User: The target is a bacterial DUF4258 domain-containing protein: MTERKISAHARAQAARRGIDEATLTRIAEQPEQVVEVRPGREVRQSRIQDPTEGKGYLVRVFVDIDAGQETVITVYKTSKIAKYWRAS

The starting binder is this nanobody, with residues numbered sequentially along each chain: EVQLVESGGGVVQPGGSLRLSCAASGFTFRIHDMAWYRQAAGIERELIASIYRDGTTKYVDSVKGRFTISRDNSENTMYLQMNSLRAEDTGLYYCAREKTYGSRENYWGQGTLVTVSS

Predicted structure:
């Protein structure tokens, strides 16, 4: 029902990094931060607690928007939160 | 392409009311902060009301209690209900998508004119 597509590359990257589709979808729909790369491309990112390690991660979901269609083009997961987290 | 189209401006007597609308397209409306600005002749465009993606609102003192900003995420539309209008409210009212991290500027509409005259 969503207007959002997930590219094959993004699915592969999510699987490789242990990011399930529910988490990917939640971040794409309700990100903590939105960072514009350029008109029509943005990063939607949220901090996620890893229940197995007790550590936090930042999941960065790259989204293209064209004519109302959203495409998740890739995803990135990092423990280096401070590098990418934007202070207000 | 990001587009913001304002409507609802017009001529009204002091004490009157107007409701402005801003139809948004070309971006995911529900996850962006939005605002209304106004510009009177000879003055820089000024922020008057903000609505954040979580629904939180903020107003400058000169409009607090008289204006209400709102949004309808299902219609990709932001509103400004203006009550108890005064002559000093006259100006061009702009819809804005507030700049985010990485953006250089706000995105702006064309403006809709509000004239409050007796």
């Amino acid at each position: 029902m969503t207007e959002r597509k997930i590219s094959a590359h993004a699915r592969a990257q999510a699987a490789r990094r242990g990011i399930d589709e529910a988490t990917l979808t939640r971040i794409a729909e309700q990100p903590e931060q939105v960072v514009e790369v350029r008109p029509g491309r943005e990063v939607r990112q949220s901090r996620i607690q890893d229940p197995t390690e007790g550590k936090g991660y930042l999941v960065r979901v790259f989204v293209d928007i064209d004519a109302g269609q959203e495409t998740v083009i890739t995803v990135y997961k990092t423990s280096k939160i401070a590098k990418y987290w934007r202070a207000s | 392409e990001v587009q913001l189209v304002e409507s609802g401006g017009g001529v009204v007597q002091p004490g009157g009311s107007l409701r402005l609308s801003c139809a948004a397209s070309g971006f995911t409306f529900r996850i962006h902060d939005m605002a209304w600005y106004r510009q009177a002749a000879g003055i820089e465009r000024e922020l008057i009301a903000s609505i954040y993606r979580d629904g939180t609102t903020k107003y400058v003192d000169s409009v607090k209690g008289r204006f209400t900003i709102s949004r309808d995420n299902s219609e990709n539309t932001m509103y400004l209900q203006m009550n108890s209008l005064r002559a000093e409210d006259t100006g061009l009212y702009y819809c804005a998508r507030e700049k985010t991290y990485g953006s250089r500027e706000n995105y702006w509409g064309q403006g809709t004119l509000v004239t409050v005259s007796s």

All structures and binding effects here are computed predictions rather than measurements.

In the first round, is the interaction with the target likely to be reinforced by G26I in the binder's CDR1?

Reply: G26 has no contacts to report, because the starting nanobody cannot be placed reliably on the target. With the swap, the interaction is likely undermined. The variant's position is also uncertain, so contacts do not explain the loss. The starting design stays the baseline.

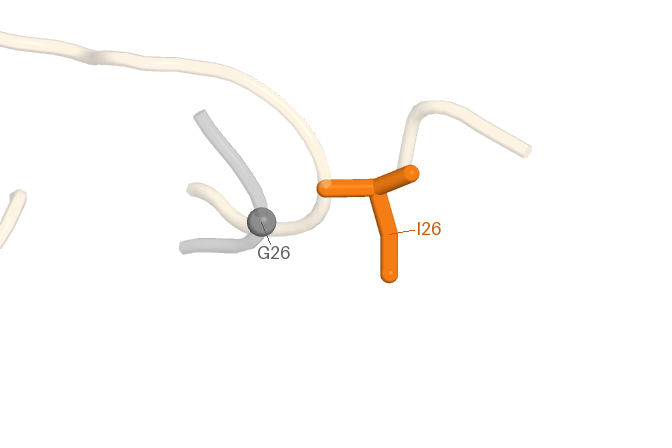
G26I, with no target residue near enough to draw; close-ups show the old side chain in gray, the new one in orange and any target residues in blue. These views use one predicted model apiece and draw its polar contacts as dashes; some don't hold up in repeat predictions, and the text doesn't count them.

User: What happens to predicted binding when the binder carries R53M in CDR2?

Reply: The partners of R53 are unknown in this baseline. Binding probably deteriorates, and the swap is dropped. M53 has no dependable contacts either, but methionine keeps much of arginine's length without its charge or hydrogen-bond donors, so those features may matter here.

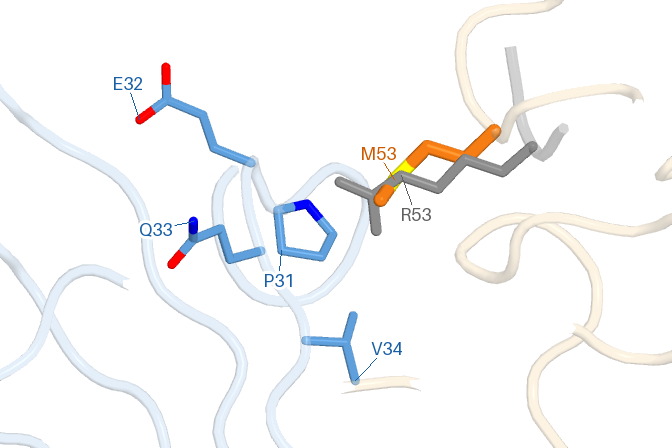
The binder's R53M swap, with target residues P31, E32, Q33 and V34.

User: Is I31L+G102Y, in CDR1 and CDR3, predicted to sacrifice binding strength?

Reply: Neither I31 nor G102 has an assignable contact. Yes, predicted strength is sacrificed, so the baseline stands. One swap moves a hydrophobic branch and the other replaces a flexible glycine with a large ring, but without a settled binding position, the cause remains open.

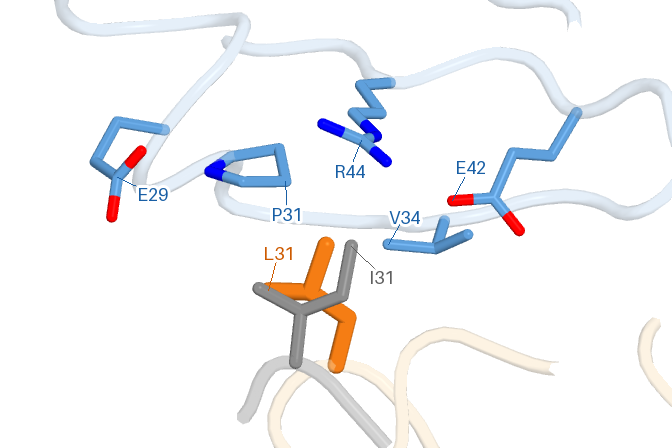
The binder's I31L swap, with target residues E29, P31, V34, E42 and R44.

User: Is T28L+Y107L, also in CDR1 and CDR3, likely to reinforce the interaction?

Reply: What T28 and Y107 touch is unresolved. No, the interaction is likely undermined, and both swaps are discarded. Each leucine removes a hydroxyl that could form hydrogen bonds, though the variant's placement is too doubtful to show whether that is the reason.

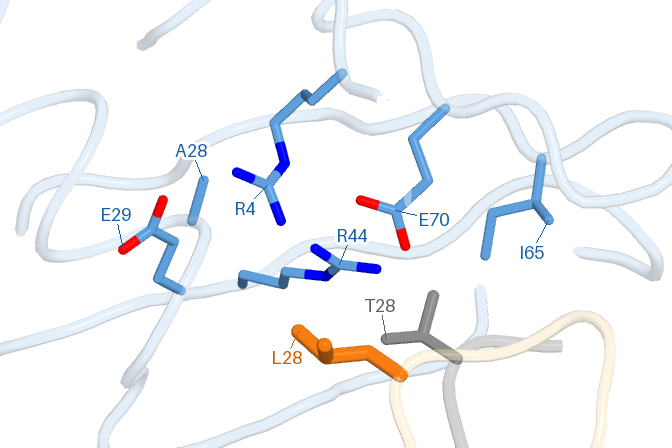
The binder's T28L swap, with target residues including R4, E29, R44 and I65.

User: How does predicted binding respond to S103A in CDR3?

Reply: S103 has no established partner. Binding probably stays level, so the baseline keeps serine. The variant can be placed on the target, with A103 just grazing the target's E36. The serine hydroxyl seems to offer little net benefit in this setting.

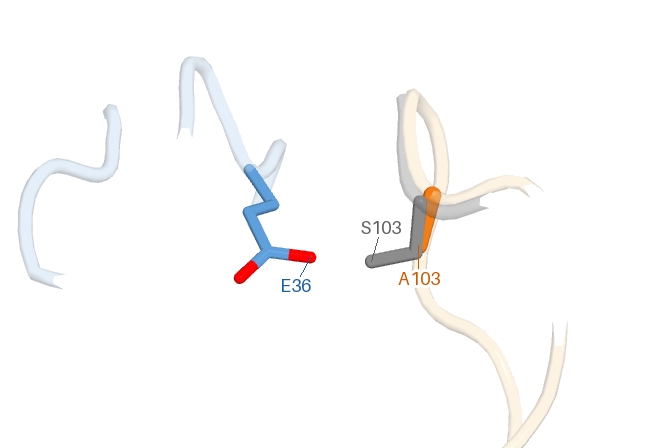
The binder's S103A swap, with target residue E36.

User: Does R97G+Y101F, both in CDR3, cost any predicted strength?

Reply: The baseline gives no trustworthy contacts for R97 or Y101. Yes, strength is expected to fall, and the pair is left behind. The loop loses a positive charge and a hydroxyl together, and with no clear binding geometry, neither loss can be singled out.

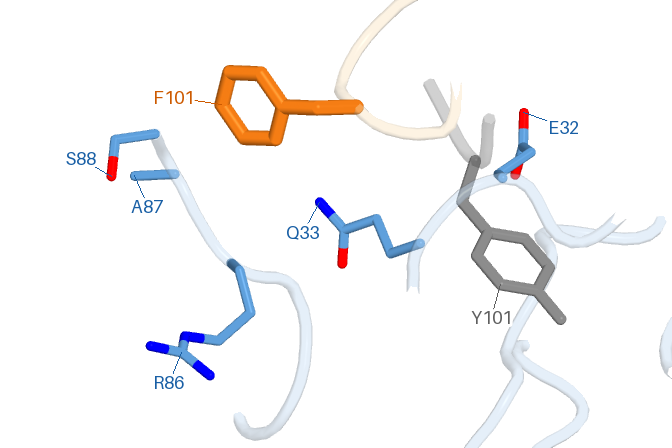
The binder's Y101F swap, with the old binder laid onto the new pose and target residues E32, Q33, R86, A87 and S88.

User: Is the interaction likely to be reinforced by T57P+T100G, in CDR2 and CDR3?

Reply: Neither threonine has a known contact. No, the interaction is likely left as is, and the baseline does not change. Neither P57 nor G100 touches the target consistently, which may be why the pair adds nothing.

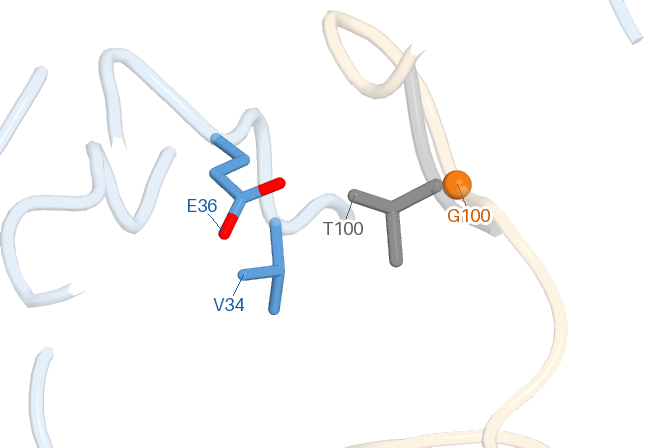
The binder's T100G swap, with target residues V34 and E36.

User: What happens to predicted binding with G26N+T28Y, both in CDR1?

Reply: G26 and T28 have no defined partners in the starting design. Binding probably improves by a large margin, and this variant becomes the baseline. N26 rests against the target's A67. Y28 lies against the target's E29 and R44 and hydrogen-bonds to the E29 backbone. Tyrosine plausibly suits this patch because its ring can cover the carbon stems of long charged side chains while its hydroxyl remains available for polar contacts. The swaps arrive together, however, so neither earns the credit alone.

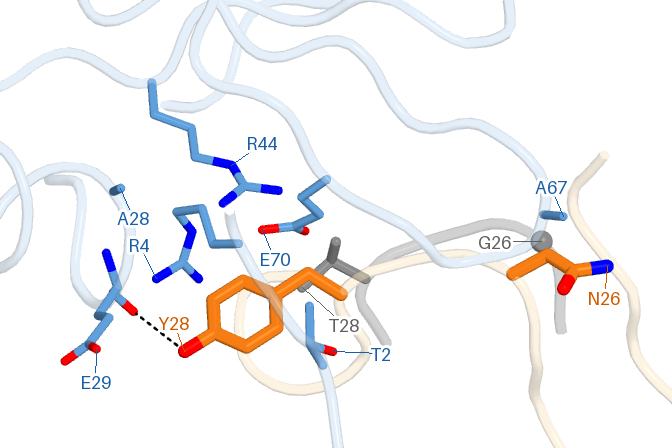
The binder's G26N+T28Y swaps, with target residues including T2, E29, R44 and A67.

User: Is Y28R+G102L expected to sacrifice strength against this new baseline?

Reply: The binder's Y28 has the contacts just described, while its G102 only brushes the target's E36. Yes, predicted strength drops, so neither swap is kept. R28 retains the packing and backbone hydrogen bond with the target's E29, but brings positive charge close to the target's R4 and R44. L102 finds no lasting contact, and the neighboring Y101 loses its backbone hydrogen bond to the target's E36. Charge repulsion, a disturbed CDR3 or both could be responsible.

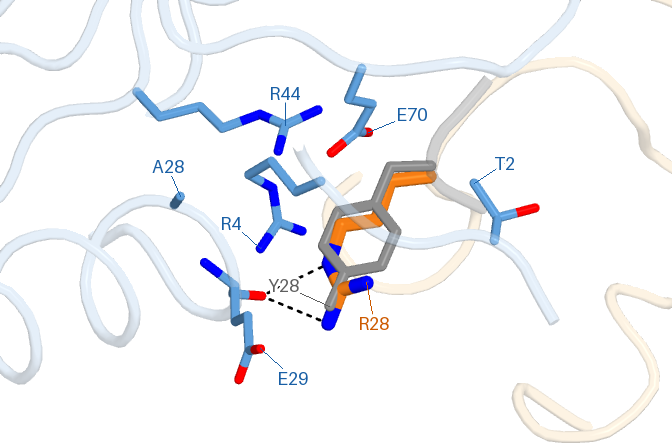
The binder's Y28R swap, with target residues including R4, E29 and R44.

User: Is Y101D+Y107A, in CDR3, likely to reinforce the interaction?

Reply: Y101 sits against the target's V35 and R86 and pairs backbone to backbone with its E36. The binder's Y107 both leans on E36 and hydrogen-bonds to it. No, the interaction is likely undermined severely, and the baseline holds. The variant no longer has a reliable position. Removing two rings presumably costs packing, and the new aspartate may be repelled by the target's E36, but these effects cannot be separated.

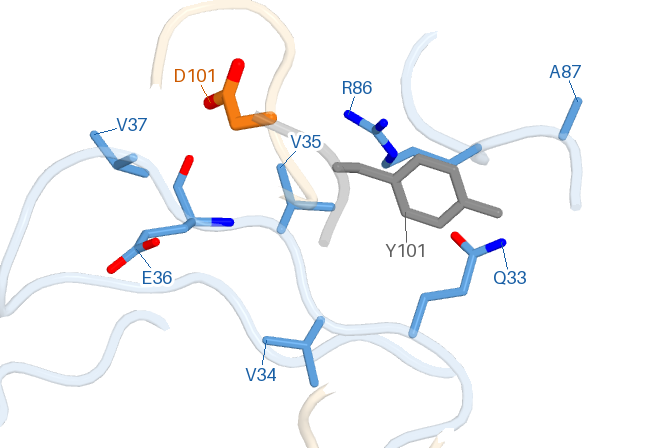
The binder's Y101D swap, with target residues including V35, E36 and R86.

User: What does F27Y+Y107F do to predicted binding?

Reply: F27, in CDR1, makes only glancing contact with the target's I65, while Y107 engages the target's E36. Binding probably deteriorates sharply, and the pair is dropped. No new contacts can be assigned with confidence. Phenylalanine lacks the hydroxyl for bonding to E36, which may explain the loss, although the hydroxyl added at binder position 27 could also unsettle CDR1.

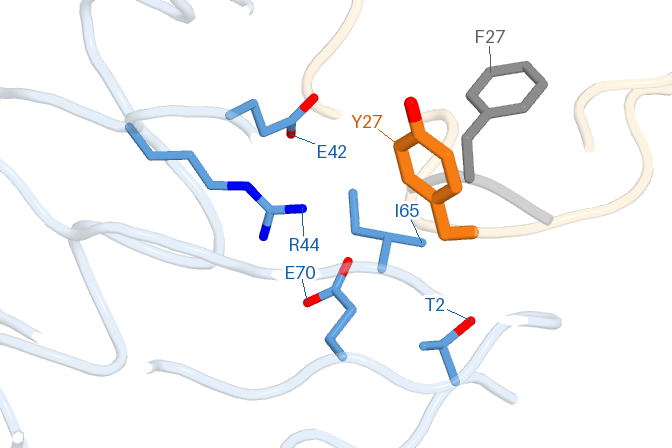
The binder's F27Y swap, with target residues including E42, R44 and I65.

User: Does Y28G+R53G sacrifice predicted binding strength?

Reply: The binder's Y28 covers the target's E29 and R44, and R53 hydrogen-bonds to the target backbone at P31 and E32. Yes, a great deal of predicted strength is lost, so both residues stay. The variant cannot be positioned convincingly. Glycine has no side chain to replace either set of contacts, and it may loosen both loops as well.

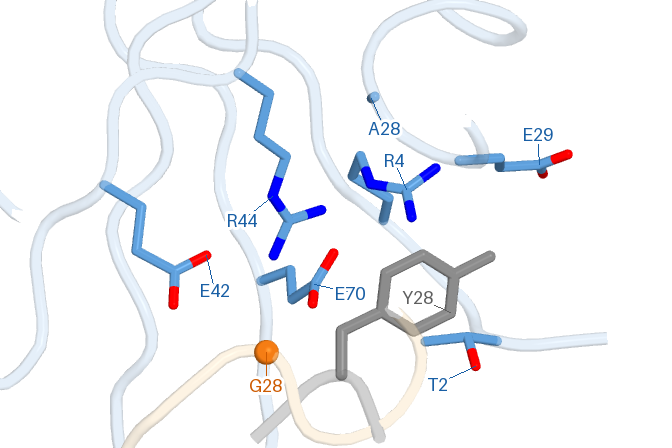
The binder's Y28G swap, with target residues including T2, E29 and R44.

User: Is the interaction likely to be reinforced by Y107M alone?

Reply: Y107 supplies packing and a hydrogen bond at the target's E36. No, the interaction is likely much weaker, and the baseline keeps tyrosine. M107 makes no consistent contact, and the binder's R97 loses its salt bridge to E36. The binder's Y28 gains packing against the target's E70, apparently too little to compensate. This single swap isolates the value of Y107, suggesting that its rigid ring and hydroxyl hold CDR3 against E36 in a way flexible methionine cannot.

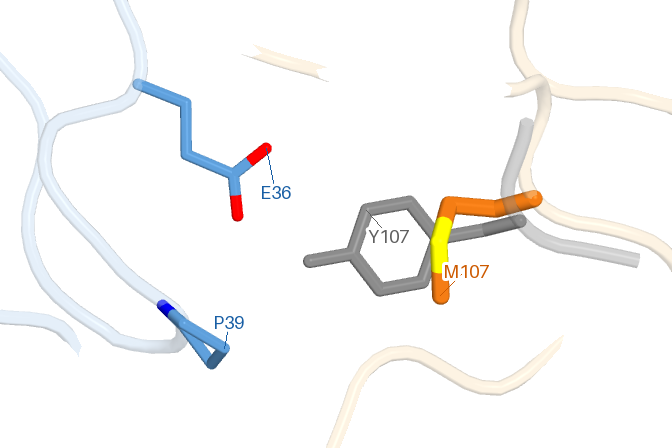
The binder's Y107M swap, with target residues E36 and P39.

User: What happens to predicted binding when CDR3 carries T100V?

Reply: T100 only skims the target strand formed by V34, V35 and E36. Binding probably improves, and T100V joins the baseline. V100 settles against the target's V34 and E36. Valine has nearly threonine's shape, with a methyl in place of the hydroxyl, so it probably makes a better match for nonpolar V34 and the carbon stem of E36 without needing much more room.

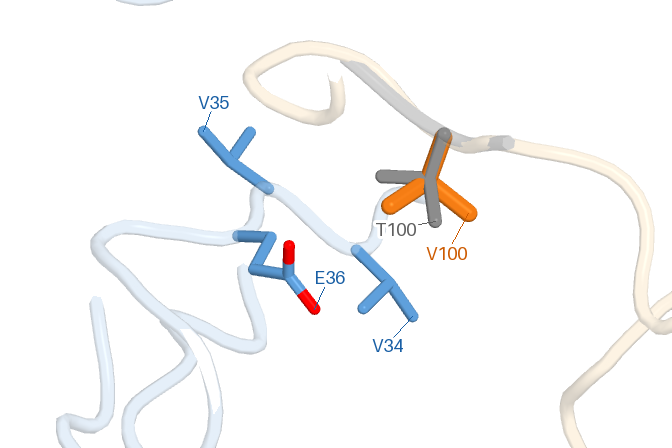
The binder's T100V swap, with target residues V34, V35 and E36.

User: Is I31R+S103H predicted to give up binding strength?

Reply: The binder's I31 nestles among the target's P31, V34 and R44, and S103 hydrogen-bonds to the target's E36. Yes, predicted strength falls steeply, leaving the baseline unchanged. The binding position becomes uncertain. Arginine may fit poorly on a partly nonpolar patch beside the positive R44, and histidine may crowd E36, but either swap could account for the drop.

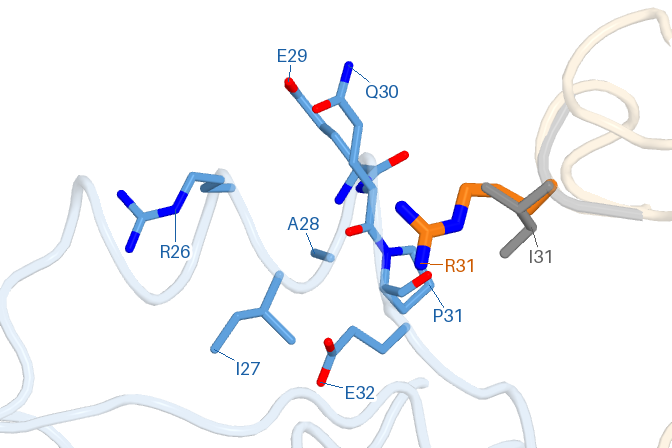
The binder's I31R swap, with the variant laid onto the earlier design's pose and target residues including E29, Q30, P31 and E32.

User: Is H32Y+S103A, in CDR1 and CDR3, likely to reinforce the interaction?

Reply: The binder's H32 scarcely reaches the target's V34 and E42, while S103 has its hydrogen bond to the target's E36. Yes, the interaction is likely reinforced, and both swaps are kept. Y32 hydrogen-bonds to the target's E42, A103 rests against E36, and the binder's Y101 gains a hydrogen bond to the target backbone at A87. In exchange, the binder loses the packing of Y28 against target R44, that of I31 against target V34, and the salt bridge from R97 to target E36.

Tyrosine's longer reach toward E42 is a plausible reason for the gain. S103A alone makes little difference in the starting design, but that is a different background, so its share here is unknown.

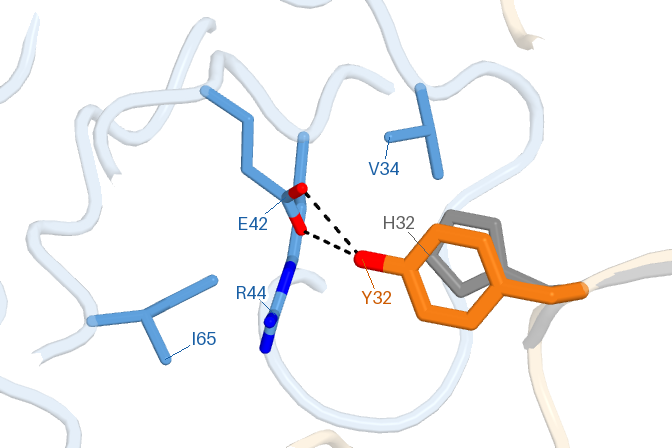
The binder's H32Y swap, with target residues V34, E42, R44 and I65.

User: Which design comes out best overall?

Reply: It carries G26N+T28Y+H32Y+T100V+S103A and is predicted to bind far better than the start, with moderate confidence in its modelled interface. Its sequence is: EVQLVESGGGVVQPGGSLRLSCAASNFYFRIYDMAWYRQAAGIERELIASIYRDGTTKYVDSVKGRFTISRDNSENTMYLQMNSLRAEDTGLYYCAREKVYGARENYWGQGTLVTVSS

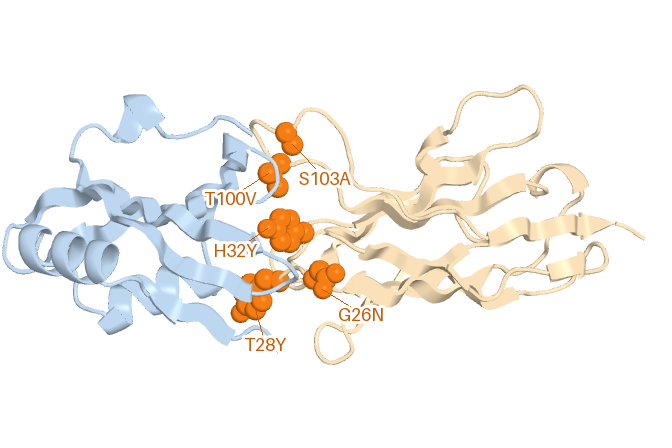
The whole final complex, with the target in pale blue, the binder in pale orange and side chains that differ from the start as orange spheres.

User: What does this target want from a binder?

Reply: The predictions favor a CDR3 fitted against the target strand from V34 to E36. The clearest evidence, from single swaps, supports nonpolar, branched V100 for packing and Y107 for a hydrogen bond to E36. The binder's Y101 pairs with that strand's backbone and also contacts target residues R86 to S88, while a small side chain suffices at binder position 103.

In CDR1, they favor N26 against target A67, aromatic Y28 against target T2 and E29, hydrophobic I31 against target P31 and R44, and Y32 reaching target E42. These preferences are less certain because they come from paired swaps. In CDR2, they favor keeping R53 to donate hydrogen bonds to the target backbone at P31 and E32.

The predictions argue against isoleucine at binder position 26 and methionine at 53 or 107. More tentatively, they favor keeping the tyrosines at binder positions 28 and 101, avoiding bulk at 102 and 103, and avoiding positive charge at 28 and 31, both of which lie near the target's R44.